User: The target is a Photobacterium protein described as a regulator, possibly just one domain of it. Where does this nanobody sit on it?

Target: MRTNLTQNYIFRKFVCGLSKEDAAALCFKSVTTVTRWDKGSPIPPECKRLMRIYKGMELASINPKWKGWRIDHGELTNEAGISLKPEQILMGYALMEINSENERVLKTKIIQTARMLRNLP

Starting nanobody: QVQLQESGGGLVQAGGSLRLSCTTSGFISSNSLYSWFRQAPGEEREFVGAIYVGNGITDYADSVKGRFTISRDNAKNTFYLQMNSLKTEDTAVYYCAKLKDINLYVKSEEDLYWGQGTQVTVSS

Predicted complex (target, then binder):
């Protein structure tokens, strides 16, 4: 069987989507070094991590709450198929802040009203 | 157990086009690599091209680059090999294959699941 489908070639080319030139630049290595990886030479652990970071595969790292989340085509995507642009994330945060301010304003008004009622003759 | 079935092979004139289909059983994982190989009489199987399901990235052997295209239809559990500008040296049995484990080094035919093959014959 004639093929060069090594684990490292599959990881770089298909899983990460990196050209040899881009992988070399990303990892501060030569294209010759990346060619040797494709042929089966071990990829240094720090280089594998850099390549996973490029792919957005390292969002979870050791945090299980982010498991399955990645950056895909500039969007934050999860395994349920939800994709969020940065603008949508910021809008969601802003909406949460508005609710918090409304709650504080309401609590303040209740306290002020109770103080006024306490002081009536 | 993965089951793969190729179809669409046949006789075609040089310069013509043909589209092969590969239907797979069961769930198609995003972390999987599907590939096409071919085998001419008296030769070993050779890599033609592959597609990674998770991102749709393809790559091809130099001998077919620019002439062959791999695509996928998610709704039909089907992968396609579109072969254009066919040459007589493209005559072979074409196999659809799936890598058994994305993390394994492909050393032999045992590292893949194979279809039964479909014959493509290119006449001059």
């Amino acid at each position: 069987m004639r093929t060069n489908l090594t684990q490292n070639y599959i990881f770089r080319k298909f899983v990460c989507g990196l050209s040899k030139e881009d992988a070399a630049a990303l990892c501060f290595k030569s294209v010759t070094t990346v060619t040797r990886w494709d042929k089966g030479s071990p990829i240094p652990p720090e280089c594998k991590r850099l390549m996973r970071i490029y792919k957005g595969m390292e969002l979870a790292s050791i945090n299980p709450k982010w498991k399955g989340w990645r950056i895909d085509h500039g969007e934050l995507t999860n395994e349920a198929g939800i994709s969020l642009k940065p603008e949508q994330i910021l809008m969601g945060y802003a909406l949460m802040e508005i609710n918090s301010e409304n709650e504080r304003v309401l609590k303040t008004k209740i306290i002020q009203t109770a103080r006024m009622l306490r002081n009536l003759p | 157990q993965v089951q793969l079935q190729e179809s669409g092979g046949g006789l075609v004139q040089a310069g013509g086009s043909l589209r092969l289909s590969c239907t797979t059983s069961g769930f198609i994982s995003s972390n999987s690599l599907y590939s096409w190989f071919r085998q001419a009489p008296g030769e070993e199987r050779e890599f033609v091209g592959a597609i990674y399901v998770g991102n749709g990235i393809t790559d091809y052997a130099d001998s077919v680059k620019g002439r062959f295209t791999i695509s996928r239809d998610n709704a039909k559990n089907t992968f396609y090999l579109q072969m254009n500008s066919l040459k007589t040296e493209d005559t072979a049995v074409y196999y659809c294959a799936k890598l058994k484990d994305i993390n394994l080094y492909v050393k032999s035919e045992e590292d893949l699941y194979w279809g039964q093959g479909t014959q493509v014959t290119v006449s001059s």

Reply: Mainly on the target's N-terminal stretch, Met1 to Thr6, and the following helix, Gln7 to Val15. Numbering is sequential along each chain, with no antibody scheme. All structures and outcomes here are computed rather than measured.

User: The first trial is Y52V/L99W. The binder's Tyr52, in CDR2, packs against target Phe14 and Val15, while its Leu99, in CDR3, grazes target Ile10. Does this variant bind more tightly than the start?

Reply: No; predicted binding is weaker, so the start remains the current lead. No reliable pose emerges. Losing the ring or adding tryptophan's bulk could be responsible.

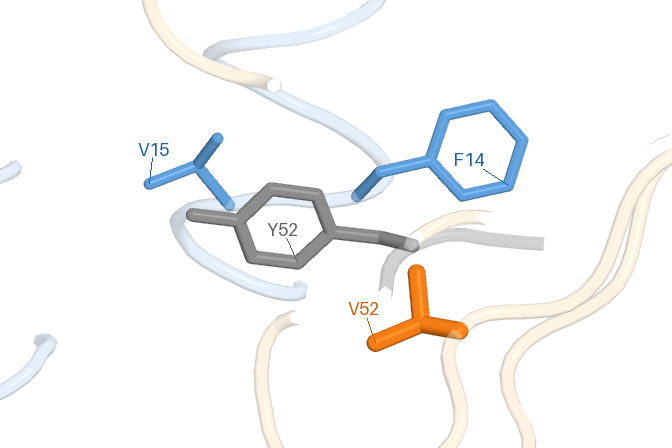
Y52V beside target Phe14 and Val15, with the old side chain gray, the new one orange and target residues blue. Throughout, dashed lines are the polar contacts of just the one model drawn; the description keeps to bonds found in a majority of the models.

User: Any binding penalty from L99V, shortening that leucine near target Ile10?

Reply: None; it's a predicted bonus, and this becomes the current lead. Valine makes no steady target contact. Binder Tyr105 gains packing against target Leu5, while binder Asn103 loses its backbone hydrogen bond to target Gln7. The benefit may be indirect, through how CDR3 settles.

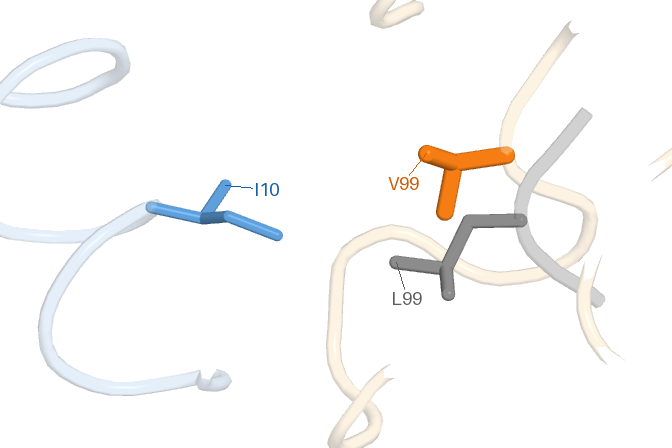
L99V with target Ile10.

User: Binder Asn55, in CDR2, hydrogen-bonds to target Phe14's backbone, and Ile102, in CDR3, brushes target Ile10 and Val15. Verdict on N55F/I102M?

Reply: Detrimental, by prediction. The methionine packs against target Ile10, and the phenylalanine against target Lys55. The lost hydrogen bond may be the cost, though neither mutation is tested alone.

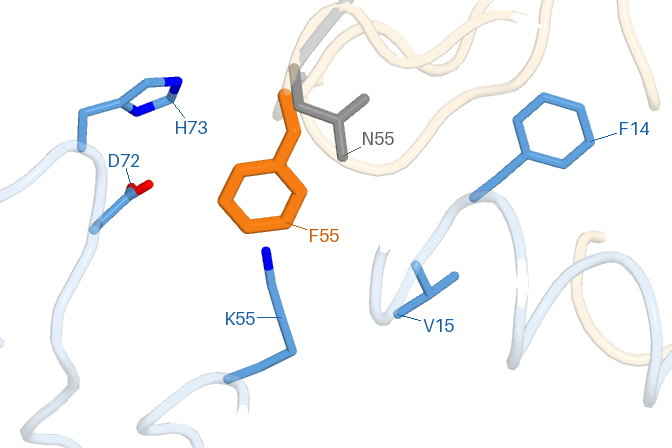
N55F with target Phe14, Val15, Lys55, Asp72 and His73.

User: Ser108, in CDR3, skims target Met1. Does S108A bind more tightly than the current lead?

Reply: No, predicted binding is essentially unchanged, so serine stays. Alanine makes the same marginal contact, suggesting the hydroxyl adds little.

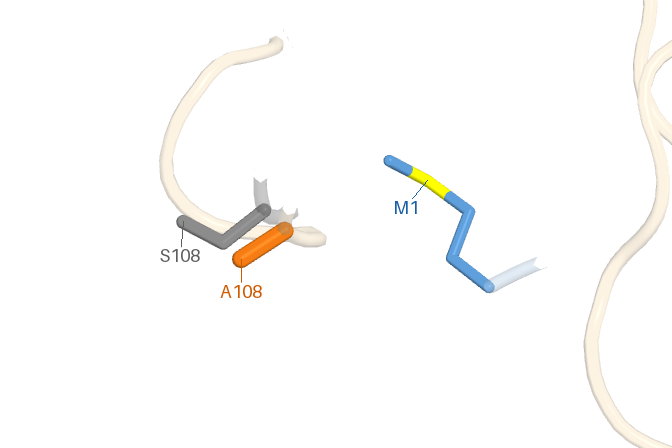
S108A with target Met1.

User: In CDR3, Leu104 grazes target Gln7, while Val106 packs against target Leu5 and pairs with its backbone. Any penalty from L104K/V106T?

Reply: None; it's a computed bonus, and both mutations carry forward. The lysine still only grazes target Gln7, the threonine has no steady contact, and binder Phe37 leaves target Leu5. However, binder Asn103 regains its bond to target Gln7, and binder Tyr105 adds packing against target Met1 and Ile10. The more polar loop may seat these neighbours better.

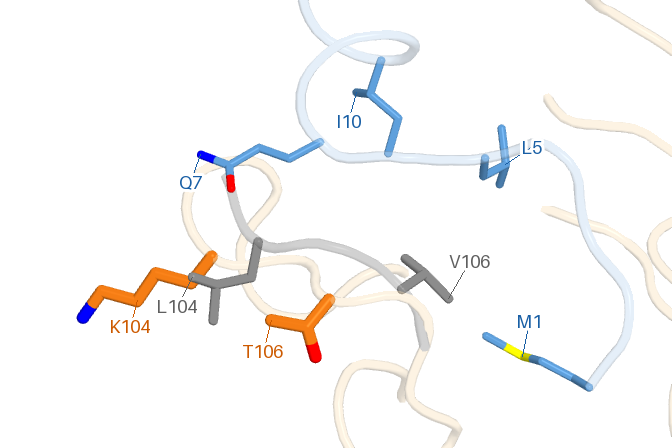
L104K/V106T with target Met1, Leu5, Gln7 and Ile10.

User: Ser30, in CDR1, just reaches target Asp72. Verdict on S30D?

Reply: Neutral in the model, and not kept. The new aspartate has no stable target contact, so it probably avoids the nearby like charge.

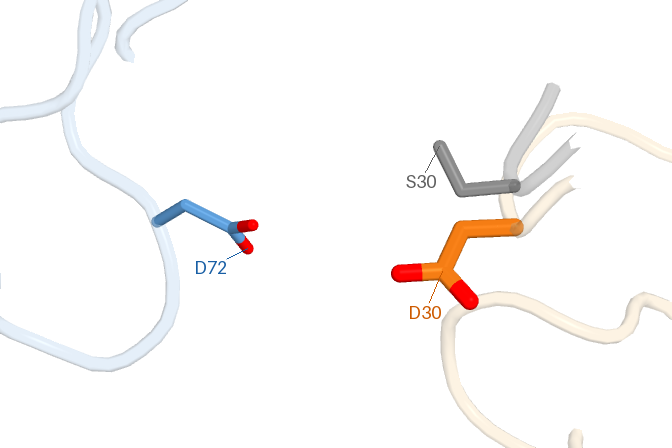
S30D with target Asp72.

User: Binder Asn55 bonds to target Phe14's backbone and now rests against target His73. Ile57, also in CDR2, lies against target Phe14. Does N55F/I57D bind more tightly?

Reply: No; binding is predicted to weaken. The phenylalanine meets target Gly17 and His73 without the hydrogen bond, and the aspartate sits against target Phe14. Binder Ala50 loses target Phe14, and binder Ile102 replaces Tyr52 against target Val15. Both losing the bond and placing a charge against a nonpolar ring could hurt.

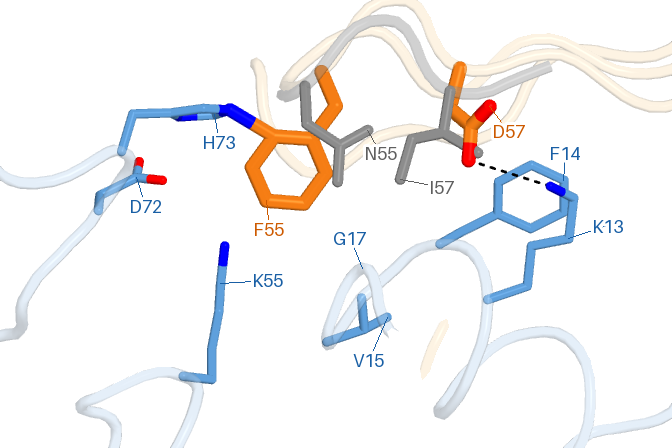
N55F/I57D with target residues including Phe14, Val15, Gly17 and His73.

User: Any penalty from S30G, removing the binder side chain that brushes target Asp72?

Reply: None predicted, and no bonus either, so serine remains. Like aspartate, glycine makes no steady contact, which suggests a peripheral position.

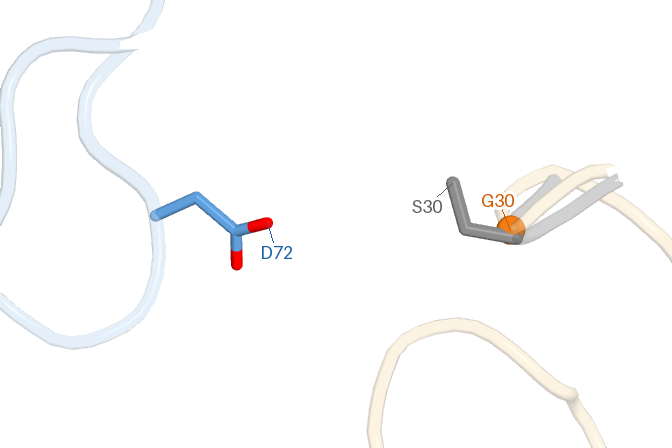
S30G with target Asp72.

User: In CDR3, Tyr105 packs against target Met1, Leu5, Thr6 and Ile10, and Glu109 against target Met1. Verdict on Y105L/E109I?

Reply: Neutral, as modelled; the current lead stands. Leucine trades target Met1 for Gln7, and isoleucine adds a backbone hydrogen bond with target Met1. Binder Lys107 pairs with target Thr3's backbone but nears the like-charged target Arg2. In the framework, Arg45 gains packing on the target's N-terminus while Phe37 and Glu44 lose some. Gains and losses may cancel.

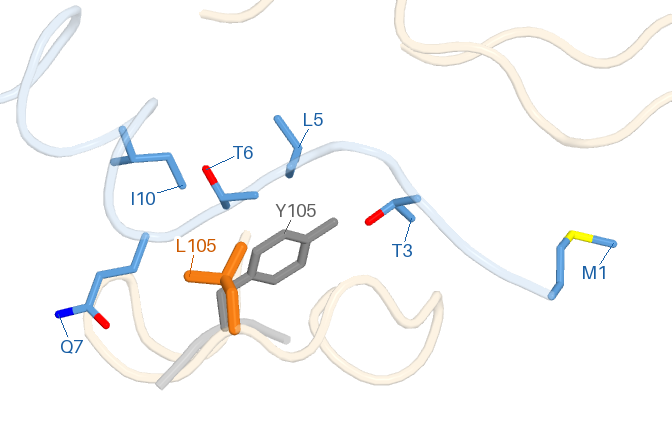
Y105L with target Met1, Thr3, Leu5, Thr6, Gln7 and Ile10.

User: Y52F/Y105D replaces that same Tyr105, plus the binder tyrosine covering target Phe14 and Val15. Does it bind more tightly?

Reply: Yes, it is predicted to, and it becomes the current lead. Phenylalanine keeps the ring's contacts. Aspartate packs against target Thr6 and hydrogen-bonds to target Gln7's backbone. Binder Phe37 and Thr106 return to target Leu5, the threonine with backbone pairing, while binder Asn103 and Lys107 lose bonds to target Gln7 and Thr3, respectively. Aspartate often suits the exposed backbone amides at a helix's start, a plausible reason here, though neither mutation is isolated.

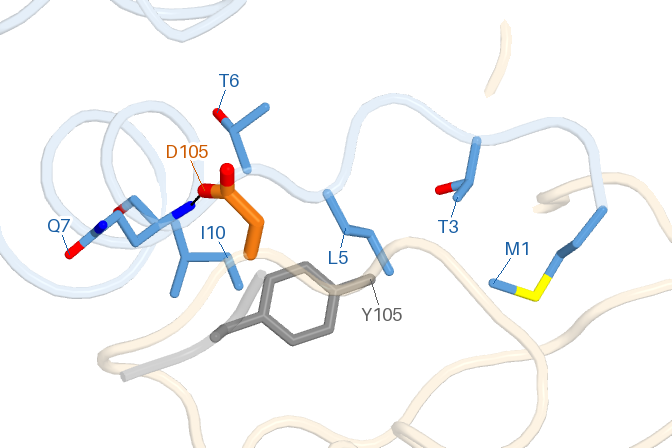
Y105D with target Met1, Thr3, Leu5, Thr6, Gln7 and Ile10.

User: Ala50, in CDR2, sits against target Phe14. Any penalty from A50W?

Reply: Yes, a predicted penalty. Tryptophan reaches target Leu5 as well as Phe14, and binder Ser30 gains a hydrogen bond to target Asp72. But binder Phe37 loses packing against target Leu5, as does binder Glu44 against target Met1 and Arg2. The bulk probably displaces the target's N-terminal stretch.

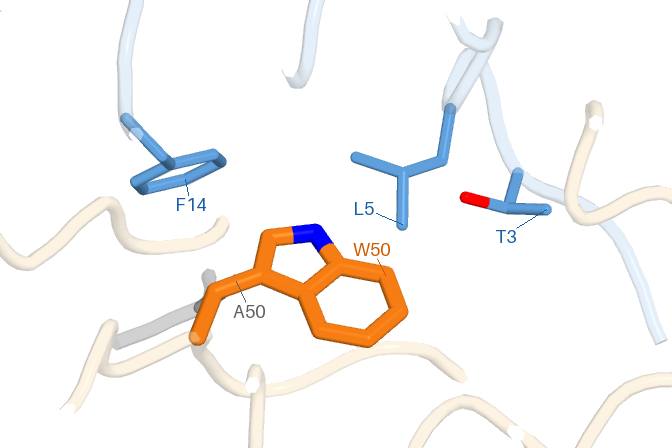
A50W with target Thr3, Leu5 and Phe14.

User: Verdict on S108T, at the binder serine that skims target Met1?

Reply: Neutral by prediction, and not adopted. Threonine's contact is just as faint, so small side chains seem interchangeable here.

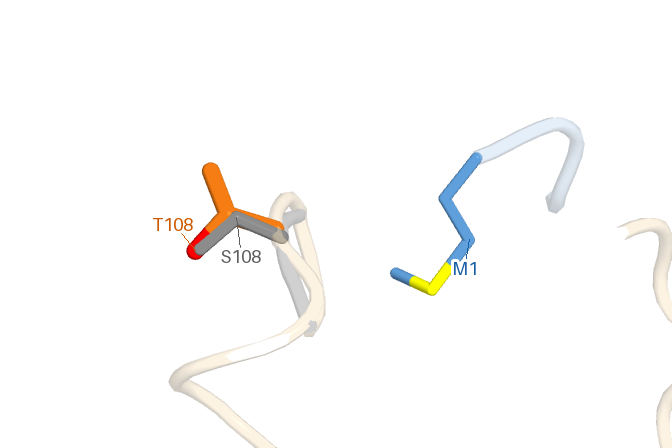
S108T with target Met1.

User: Leu33, in CDR1, packs against target Ile10 and Phe14. Does L33D bind more tightly?

Reply: No; predicted binding is far weaker. There is no dependable pose to inspect, but burying a charge against the helix's hydrophobic face is likely to be costly.

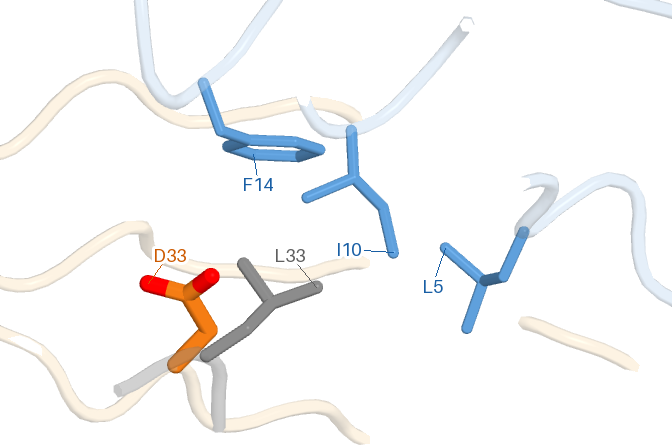
L33D laid onto the earlier design's pose, with target Leu5, Ile10 and Phe14.

User: Binder Phe52 covers target Phe14 and Val15. Asp59, also in CDR2, hydrogen-bonds to target Tyr9 and packs against target Lys13 and Phe14. Any penalty from F52W/D59I?

Reply: Yes, a large computed penalty. Tryptophan keeps the ring's contacts, but isoleucine retains only target Phe14. Binder Phe37, Phe47 and Ala50 lose target Leu5, Thr3 and Phe14, respectively. Leaving target Tyr9 and Lys13 without their polar partner probably contributes.

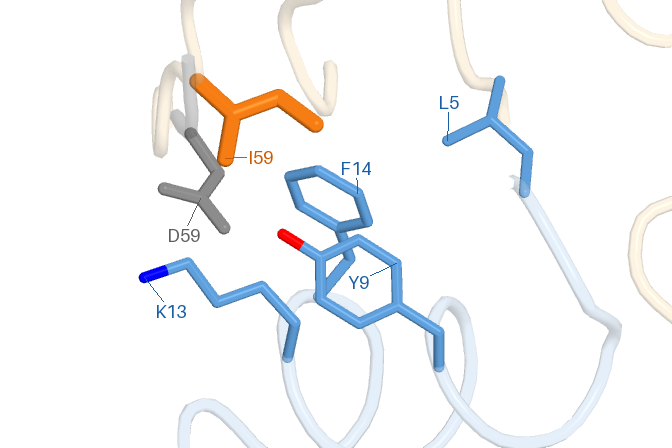
D59I with target Leu5, Tyr9, Lys13 and Phe14.

User: Verdict on F52W/D59Q, starting from those same contacts?

Reply: Detrimental in the prediction, though less severely. Tryptophan again keeps its contacts. Glutamine retains the packing and hydrogen-bonds to target Lys13 instead of Tyr9, while binder Phe37 loses target Leu5. Since both variants share F52W, binder position 59 appears to prefer a polar residue. The tryptophan's own effect is unresolved.

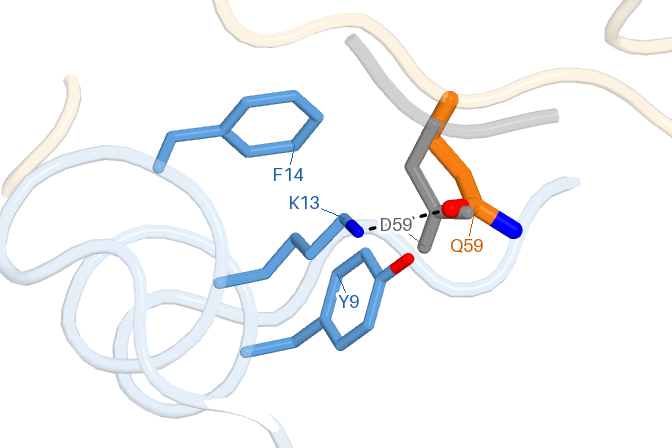
D59Q with target Tyr9, Lys13 and Phe14.

User: Asn103 and Lys104, in CDR3, both brush target Gln7. Does N103T/K104Q bind more tightly?

Reply: No, modelled binding is essentially unchanged, and the current lead stays. Both replacements graze target Gln7, and the glutamine also target Leu5, probably too lightly to matter.

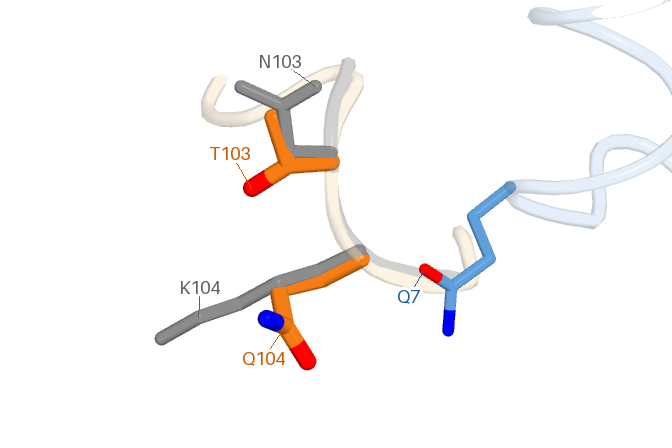
N103T/K104Q with target Gln7.

User: Which design ranks best overall?

Reply: The one carrying Y52F/L99V/L104K/Y105D/V106T. It is predicted to bind far better than the start, with moderate confidence in the modelled interface.

Final nanobody: QVQLQESGGGLVQAGGSLRLSCTTSGFISSNSLYSWFRQAPGEEREFVGAIFVGNGITDYADSVKGRFTISRDNAKNTFYLQMNSLKTEDTAVYYCAKVKDINKDTKSEEDLYWGQGTQVTVSS

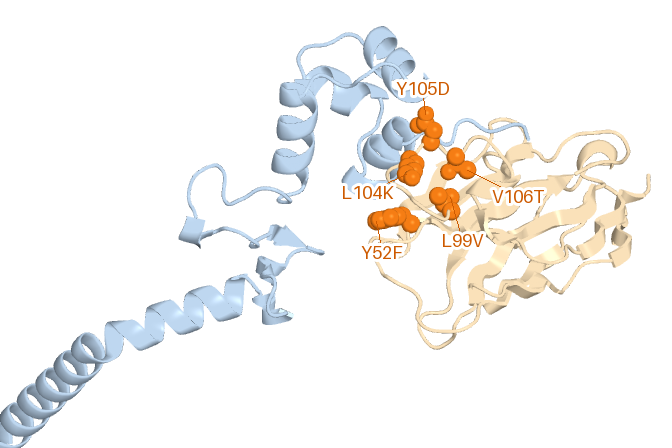
The final complex, target pale blue and binder pale orange, with side chains that differ from the start as orange spheres.

User: What does this target want from a binder?

Reply: The predictions favor gripping both its N-terminal stretch and its helix. Binder Phe37, Leu112 and Trp114 surround target Met1. Binder Glu43 and Glu46 form salt bridges with target Arg2, whose backbone pairs with binder Arg45 and Phe47. No trial varies these residues.

Against target Ile10, Phe14 and Val15, the favored binder has hydrophobic Leu33 and Ile57, small Ala50 and aromatic Phe52. Around that patch, its Asn55, Asp59 and Asp105 supply hydrogen bonds. In CDR3, valine outranks leucine at 99 and Thr106 pairs with the target backbone. Binder positions 30, 103, 104 and 108 look tolerant.

The predictions argue against a negative charge at binder position 33, bulk at 50 and a nonpolar residue at 59. Less certainly, because the evidence comes from paired mutations, they also disfavor trading Asn55's hydrogen bond for a ring.